A lone phenylalanine, the only aromatic residue of the site, sits on a helix amid leucines and acidic side chains. It belongs to the target, the 24 kDa subunit of a bacterial NADH dehydrogenase (ubiquinone), or possibly one domain of it.

Target sequence: MTSHTIVICMGSSCFSRGNQENLQEIKTFLKDNDLEDQVLLKGSRCEGECLKGPNITVDGRLFNGVKRENILSILEETLLGGSKP

The binder is a nanobody (VHH) with the starting sequence: EVQLVESGGGVVQPGGSLRLSCAASHFTISYTLLYWYRQAAGIERELIAAIHLVGRTKYVDSVKGRFTISRDNSENTMYLQMNSLRAEDTGLYYCARRKGRARGPDDTALNIWGQGTLVTVSS

Predicted starting complex, target first:
């Protein structure tokens, strides 16, 4: 059973503006941290937040404006022990 | 297989400097939490420094201002610059990477370790 869910906005605006690269960063992160079996990675369509994009959601927390410089900080905080259940 | 190989240890006089290297194989160091530990004879391993995914660093008080952790993503190598060395810094130095989700740097059962490099500070 997976412990975490990452939702990537796959709307054309978010995807073309950076979520294509963000997806690659996430996949590499999961592989290098042995998290592929613990994290469900899925796409969604935009839900009205595209102007703040690119957007991802980690375990129900929405992150706007996700870019190469902050994606790793988001993943560290949410998946590597920045918060406790 | 994922490996970490430490190097750069040696014998140095008090007040001297050494730079340790930790070369990583089969994973990309910029995507993982990385640590330096040391172990003096007869005691358990002590965390001394950490470097986070975005480059933020943390140190224990006993090495702050003297040791600097860094990494070179193009060489897939982490470093520990050790200055103003003291006899108390003598020990076996390990680099480590977290193996999957762990509760923090004190949860060493999930770390992936190198074999260590010996640092001896003697007058």
């Amino acid at each position: 059973m997976t412990s975490h869910t990452i939702v990537i906005c796959m709307g054309s605006s978010c995807f073309s503006r950076g979520n294509q690269e963000n997806l690659q960063e996430i996949k590499t992160f999961l592989k290098d941290n042995d998290l592929e079996d613990q994290v469900l990675l899925k796409g969604s369509r935009c839900e009205g937040e595209c102007l703040k994009g690119p957007n991802i959601t980690v375990d129900g927390r929405l992150f706007n404006g996700v870019k190469r410089e902050n994606i790793l900080s988001i993943l560290e905080e949410t998946l590597l022990g920045g918060s406790k259940p | 297989e994922v490996q970490l190989v430490e190097s750069g240890g040696g014998v140095v006089q008090p007040g001297g400097s050494l730079r340790l290297s930790c070369a990583a194989s089969h994973f990309t160091i910029s995507y993982t939490l990385l640590y330096w530990y040391r172990q003096a004879a007869g005691i358990e391993r002590e965390l001394i420094a950490a470097i986070h995914l975005v480059g933020r660093t943390k140190y224990v008080d006993s090495v702050k201002g003297r040791f600097t952790i860094s990494r070179d993503n193009s060489e897939n190598t982490m470093y520990l610059q050790m200055n103003s060395l003291r006899a108390e810094d003598t020990g076996l130095y390990y680099c480590a990477r977290r193996k999957g989700r762990a509760r923090g740097p004190d949860d060493t059962a999930l770390n992936i370790w190198g074999q260590g490099t010996l640092v001896t500070v003697s007058s």

Residues are numbered sequentially along each chain, not by an antibody scheme. Each round makes substitutions in the running best, initially the starting design. All structures and binding outcomes here are computed predictions, not measurements.

## Round 1: Position 99

Is the Lys99Asn variant, altered in the binder's CDR3 loop, predicted to be worse at binding the target than the running best?

Yes, it is worse. Neither it nor the starting design can be placed reliably on the target, so no contact explains the cost of trading a long, positive side chain for a short amide. Lys99 stays.

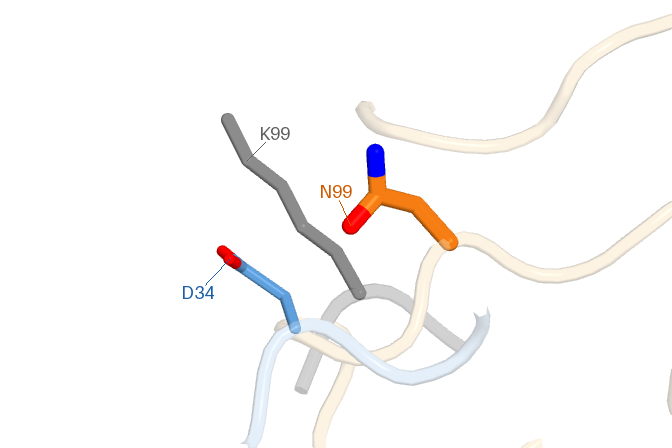
Lys99Asn is shown with the old side chain in gray, the new one in orange and the target's Asp34 in blue. In every panel, a dashed line is a polar contact in that particular model; the text counts only contacts that most of the models share.

## Round 2: Position 53

Is predicted binding lower or higher after Leu53Tyr in CDR2?

Lower. A compact aliphatic side chain becomes a broad ring with a polar tip. The extra bulk may be hard to accommodate, but with both poses uncertain that is only a guess. The substitution is dropped.

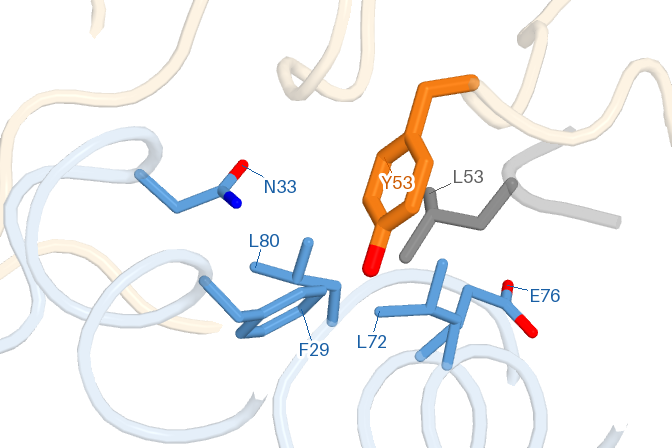
Leu53Tyr is shown with the target's Phe29, Asn33, Leu72, Glu76 and Leu80.

## Round 3: Position 27

Does modelled binding survive Phe27Tyr in CDR1 intact?

No, it weakens. The substitution adds just a hydroxyl to the ring, a group that is generally costly to bury without a hydrogen-bond partner. No dependable pose shows whether that happens here, and the binder keeps Phe27.

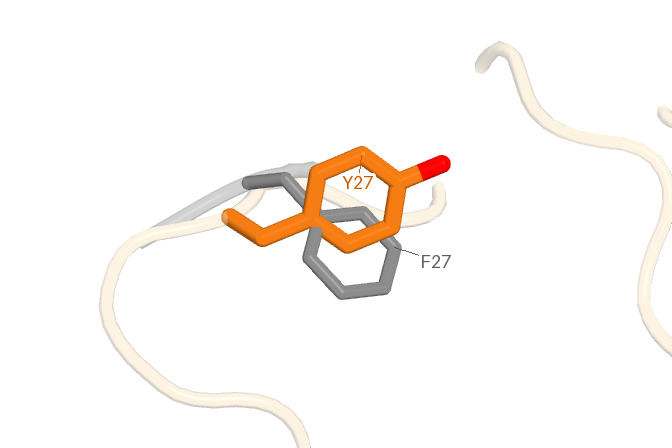
Phe27Tyr is shown with the old binder laid onto the new pose and no target residue close enough to draw.

## Round 4: Position 31

Would the Tyr31Asn variant, altered in CDR1, be expected to bind less well than the running best?

Yes, less well. Asparagine can still form hydrogen bonds but lacks the ring's broad packing surface. That loss is a plausible cause, though neither design has a settled position on the target. Tyr31 stays.

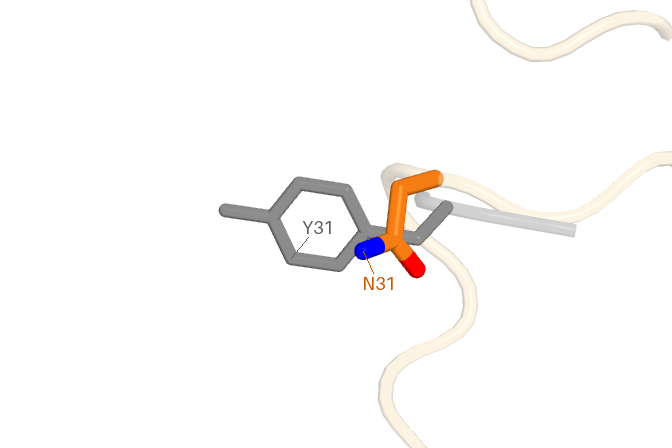
Tyr31Asn is shown with the old binder laid onto the new pose, with no target residue within drawing range.

## Round 5: Position 53

Is the Leu53Lys variant predicted to be worse at binding than the running best?

Yes, it is worse. The poses are again too uncertain to supply contacts. Since both lysine and tyrosine fall short of leucine, this CDR2 position may prefer a medium-sized, nonpolar side chain. The starting design remains the running best.

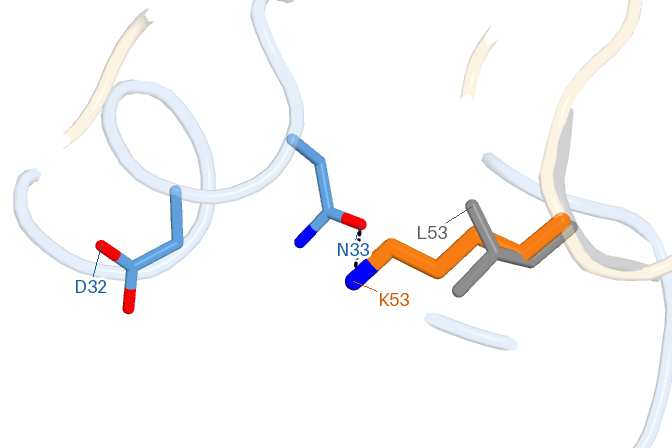
Leu53Lys is shown near the target's Asp32 and Asn33, with the old binder laid onto the new pose.

## Round 6: Position 58

Is computed binding lower or higher after Lys58Asn in CDR2?

Higher. The binder now takes up a credible pose, in which Asn58 grazes Pro85, the last residue of the target chain. So light a contact hardly explains the gain, and removing lysine's length or charge may matter more than anything asparagine adds. Lys58Asn is carried forward.

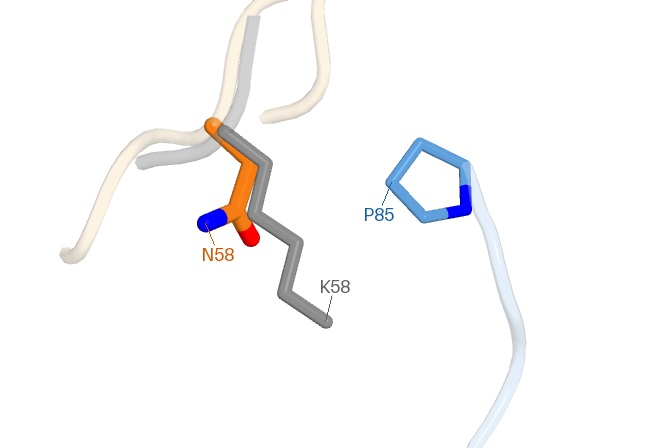
Lys58Asn is shown beside the target's Pro85.

## Round 7: Positions 53 and 97

Does predicted binding survive Leu53Pro + Arg97His, in CDR2 and CDR3, intact?

No, it weakens greatly. In the running best, Leu53 nestles against the target's Phe29, Leu72 and Glu76, and its backbone hydrogen-bonds to that glutamate. The binder's Arg97 forms a salt bridge with the target's Asp34 and a hydrogen bond to the backbone of Asp32. The variant has no reliable pose.

Proline lacks a backbone NH to donate, while histidine is shorter than arginine and mostly uncharged. Either substitution could do the damage, and both are discarded.

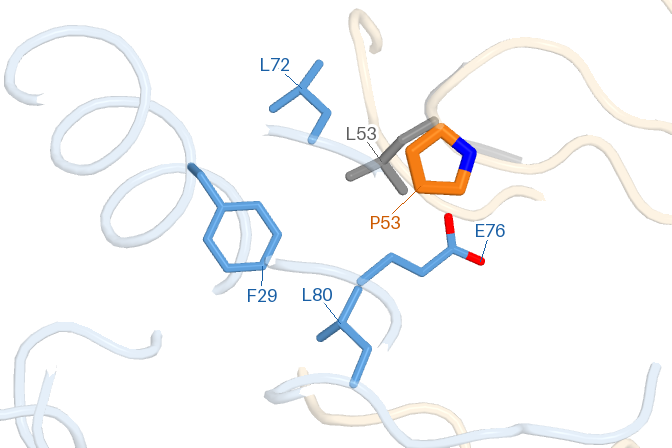
Leu53Pro is shown with the target's Phe29, Leu72, Glu76 and Leu80, the variant laid onto the earlier design's pose.

## Round 8: Position 99

Would the Lys99Ser variant be expected to bind less well than the running best?

No, it would bind better. Lys99 in CDR3 only brushes the target's Asn33 and Asp34, whereas Ser99 hydrogen-bonds to Asp34. The gain comes despite losses elsewhere: the binder's Leu33 leaves the target's Glu76, and its Ala102 gives up packing against the target's His4 and a backbone hydrogen bond to Gln38.

A small, well-placed donor seems to suit this spot better than a positive charge. Asparagine, tried on the starting design, may have the wrong size or geometry for the role. Lys99Ser joins the running best.

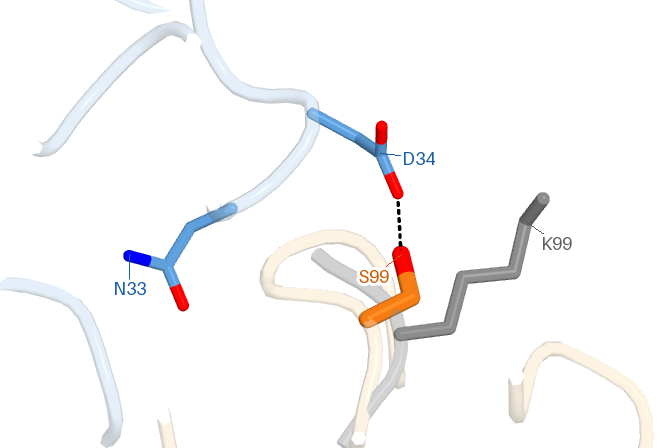
Lys99Ser is shown with the target's Asn33 and Asp34.

## Round 9: Positions 54 and 101

Is the Val54Glu + Arg101Gln variant predicted to be worse at binding than the running best?

No, it is better. In CDR2, Glu54 rests against the target's Ser73, as valine does. In CDR3, Gln101 retains arginine's hydrogen bond to the backbone of the target's Asp34 and its packing against Gln38, but loses the packing against Asp34 and a salt bridge with Asp37.

That salt bridge appears dispensable, yet the contacts do not explain the improvement, and neither substitution can be credited alone. Both are carried forward.

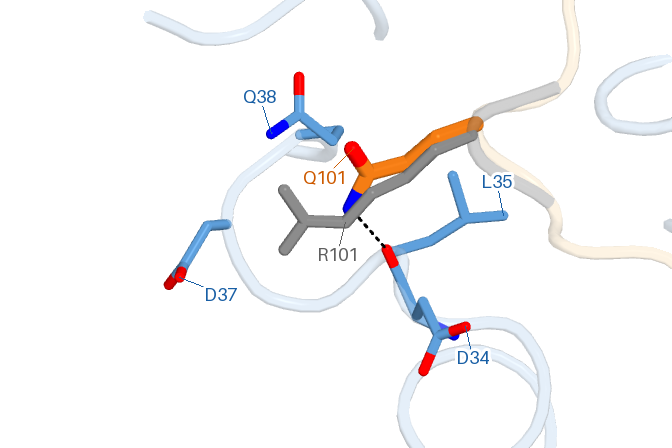
Arg101Gln is shown with the target's Asp34, Leu35, Asp37 and Gln38.

## Round 10: Position 97

Is modelled binding lower or higher after Arg97Asp in CDR3?

Far lower. Arginine pairs with the target's Asp34 and donates a hydrogen bond to the backbone of Asp32. Aspartate can do neither, and the variant has no trustworthy placement. A negative charge is probably repelled by this acidic stretch. The result suggests that losing arginine could also have contributed in round 7. Arg97 stays.

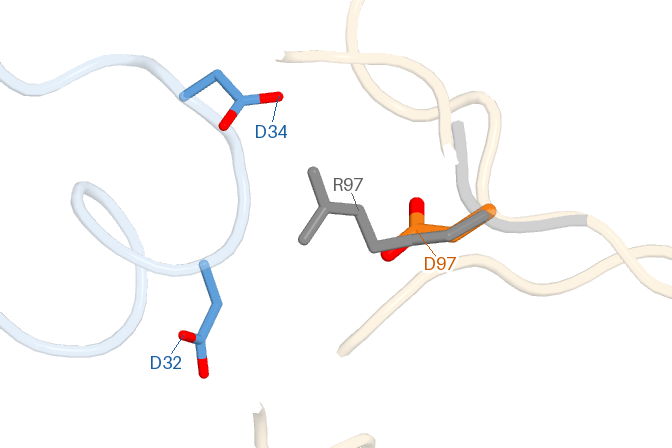
Arg97Asp is shown with the target's Asp32 and Asp34, the variant laid onto the earlier design's pose.

## Round 11: Position 98

Does computed binding survive Arg98Val in CDR3 intact?

No, it weakens sharply. Arg98 hydrogen-bonds to the backbone of the target's Leu80, in the loop near the end of that chain. Val98 merely skims the target's Asn33. Valine has neither the reach nor a side-chain donor for the lost bond, which likely contributes to the drop. The running best is unchanged.

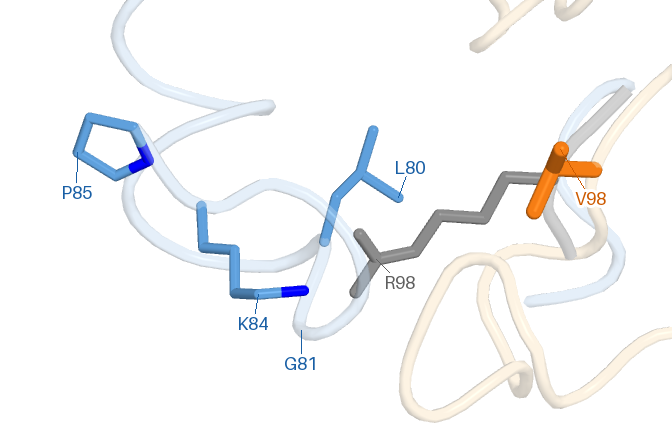
Arg98Val is shown with the target's Leu80, Gly81, Lys84 and Pro85.

## Round 12: Position 31

Would the Tyr31Ile variant be expected to bind less well than the running best?

Yes, far less well. Tyr31 in CDR1 lies against the target's Glu25, Thr28, Phe29 and Leu72, hydrogen-bonding to Glu25 through its hydroxyl and to Asn33 through its backbone. With isoleucine, the pose becomes uncertain.

Isoleucine offers only nonpolar surface, and the asparagine of round 4 mainly polarity. The position seems to need what tyrosine combines, a flat ring with a hydrogen-bonding tip, and Tyr31 is kept.

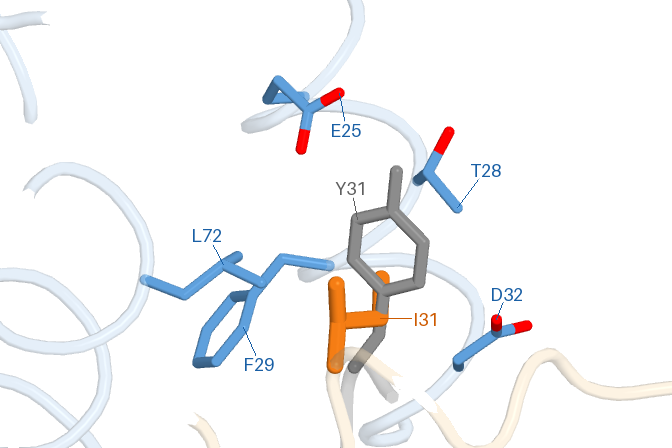
Tyr31Ile is shown with the target's Glu25, Thr28, Phe29, Asp32 and Leu72, the variant laid onto the earlier design's pose.

## Round 13: Positions 28 and 30

Is the Thr28Ile + Ser30Arg variant, altered in the binder's CDR1, predicted to be worse at binding than the running best?

Yes, much worse. Ile28 preserves threonine's backbone hydrogen bond to the target's Asp32. Where Ser30 scarcely reaches the target's Leu72, Arg30 packs against it and forms a salt bridge with Glu25, but also approaches the target's positive Arg68. Meanwhile, the binder's Glu54 ends up near the target's Glu76.

Repulsion between like charges may outweigh the new salt bridge, although a cost from isoleucine cannot be excluded. Neither substitution is kept.

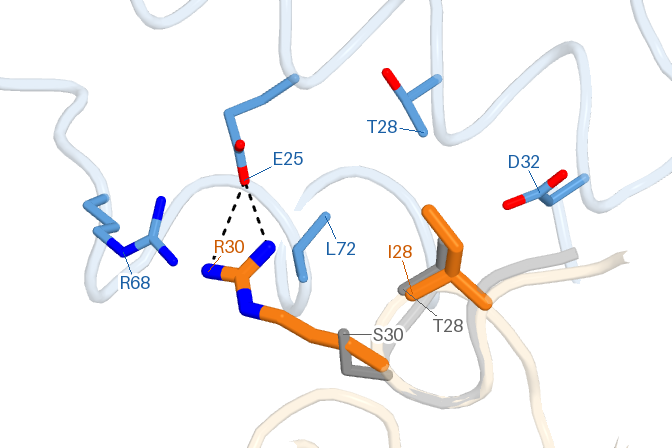
Thr28Ile + Ser30Arg is shown with the target's Glu25, Thr28, Asp32, Arg68 and Leu72.

## Round 14: Positions 56 and 99

Is predicted binding lower or higher after Arg56Gln + Ser99His, in CDR2 and CDR3?

Much lower. In the running best, Arg56 makes only glancing contact with the target's Ser83, while Ser99 hydrogen-bonds to the target's Asp34. The variant cannot be positioned with confidence. Crowding by histidine would fit the poorer showing of lysine and asparagine at position 99, but the loss of Arg56 may also count. Both substitutions are dropped.

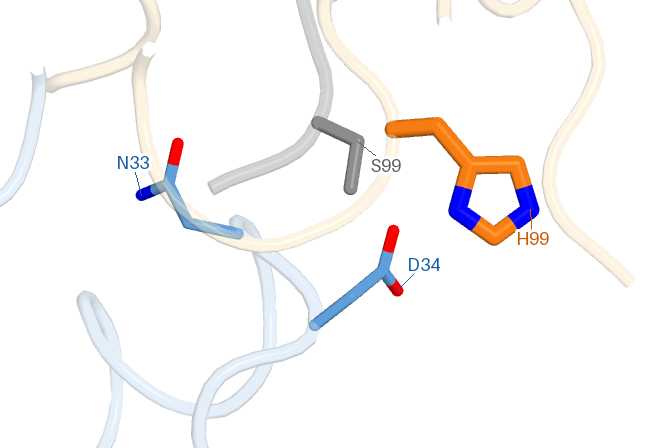
Ser99His is shown with the target's Asn33 and Asp34, the variant laid onto the earlier design's pose.

## Round 15: Position 54

Does modelled binding survive Glu54Asp in CDR2 intact?

No, it weakens greatly. Glu54 leans on the target's Ser73, and shortening it by one methylene leaves the binder without a convincing pose. Length alone is an unlikely cause, since valine makes the same contact. Perhaps aspartate holds its charge too near the acidic target surface, whereas glutamate can turn its charge away and valine has none. The contacts cannot confirm this, and Glu54 stays.

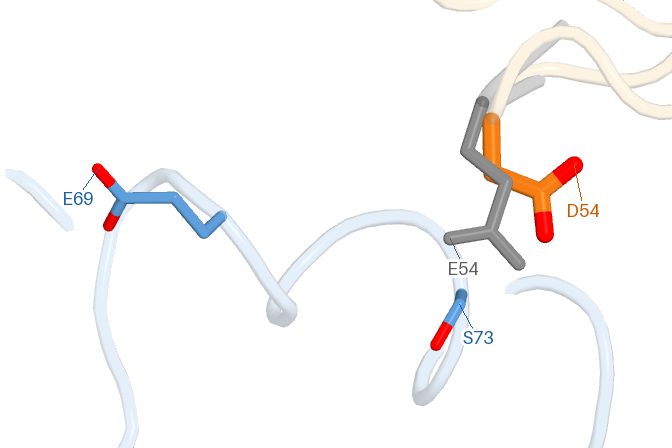
Glu54Asp is shown with the target's Glu69 and Ser73, the variant laid onto the earlier design's pose.

## Round 16: Position 98

Would the Arg98Thr variant be expected to bind less well than the running best?

Yes, less well. The hydrogen bond from CDR3 to the backbone of the target's Leu80 disappears, and Thr98 only lightly touches the target's Asn33 and Lys84. The binder's Glu54 also comes near the like-charged Glu76 of the target. Threonine costs less than valine, perhaps because it is polar, but both seem too short to replace arginine. Arg98 stays.

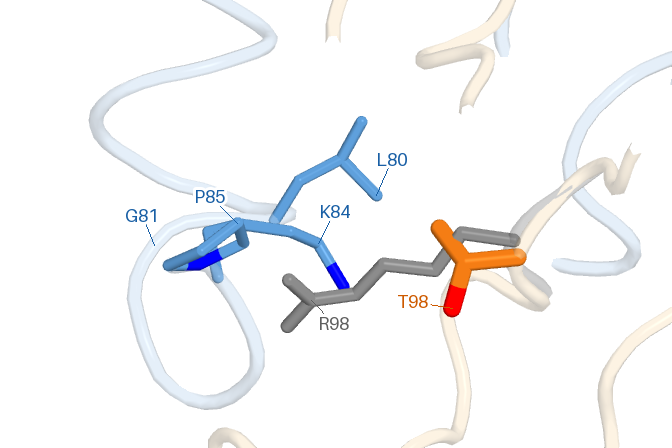
Arg98Thr is shown with the target's Leu80, Gly81, Lys84 and Pro85.

## What the predictions favor

The overall best is the design from round 9, carrying Val54Glu + Lys58Asn + Lys99Ser + Arg101Gln. It is predicted to bind far better than the starting design, with moderate confidence in its modelled interface.

Final sequence: EVQLVESGGGVVQPGGSLRLSCAASHFTISYTLLYWYRQAAGIERELIAAIHLEGRTNYVDSVKGRFTISRDNSENTMYLQMNSLRAEDTGLYYCARRSGQARGPDDTALNIWGQGTLVTVSS

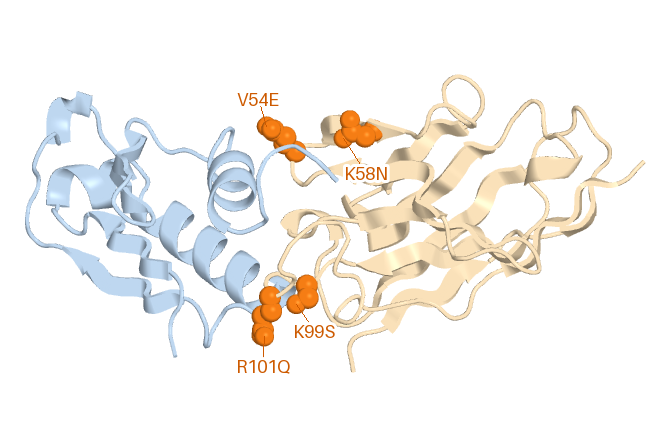
The whole final complex is shown with the target in pale blue, the binder in pale orange and the side chains that differ from the start as orange spheres.

The predictions favor a binder that covers the target's Phe29 and Leu72 while hydrogen-bonding to the acidic residues around them. On the binder, that means tyrosine at position 31 and a medium-sized nonpolar side chain, leucine, at 53. In support, the binder's Phe27 packs against the target's Asp32, and its His52 hydrogen-bonds to the target's Glu76.

In CDR3, they favor long, positive arginines at 97 and 98, reaching the target's Asp34 and the backbone at Asp32 and Leu80, with a small donor, serine, at 99. Asparagine is preferred to lysine at binder position 58, where it packs against the target's Pro85 in the final design. The binder's Glu54 and Gln101 are supported as an improvement only as a pair.

The predictions disfavor shortening either of those arginines, removing the ring at 31, putting tyrosine at 27, tyrosine or lysine at 53, or aspartate at 54. They also suggest caution with added charges, since a new salt bridge may not pay off when a like charge lies beside it.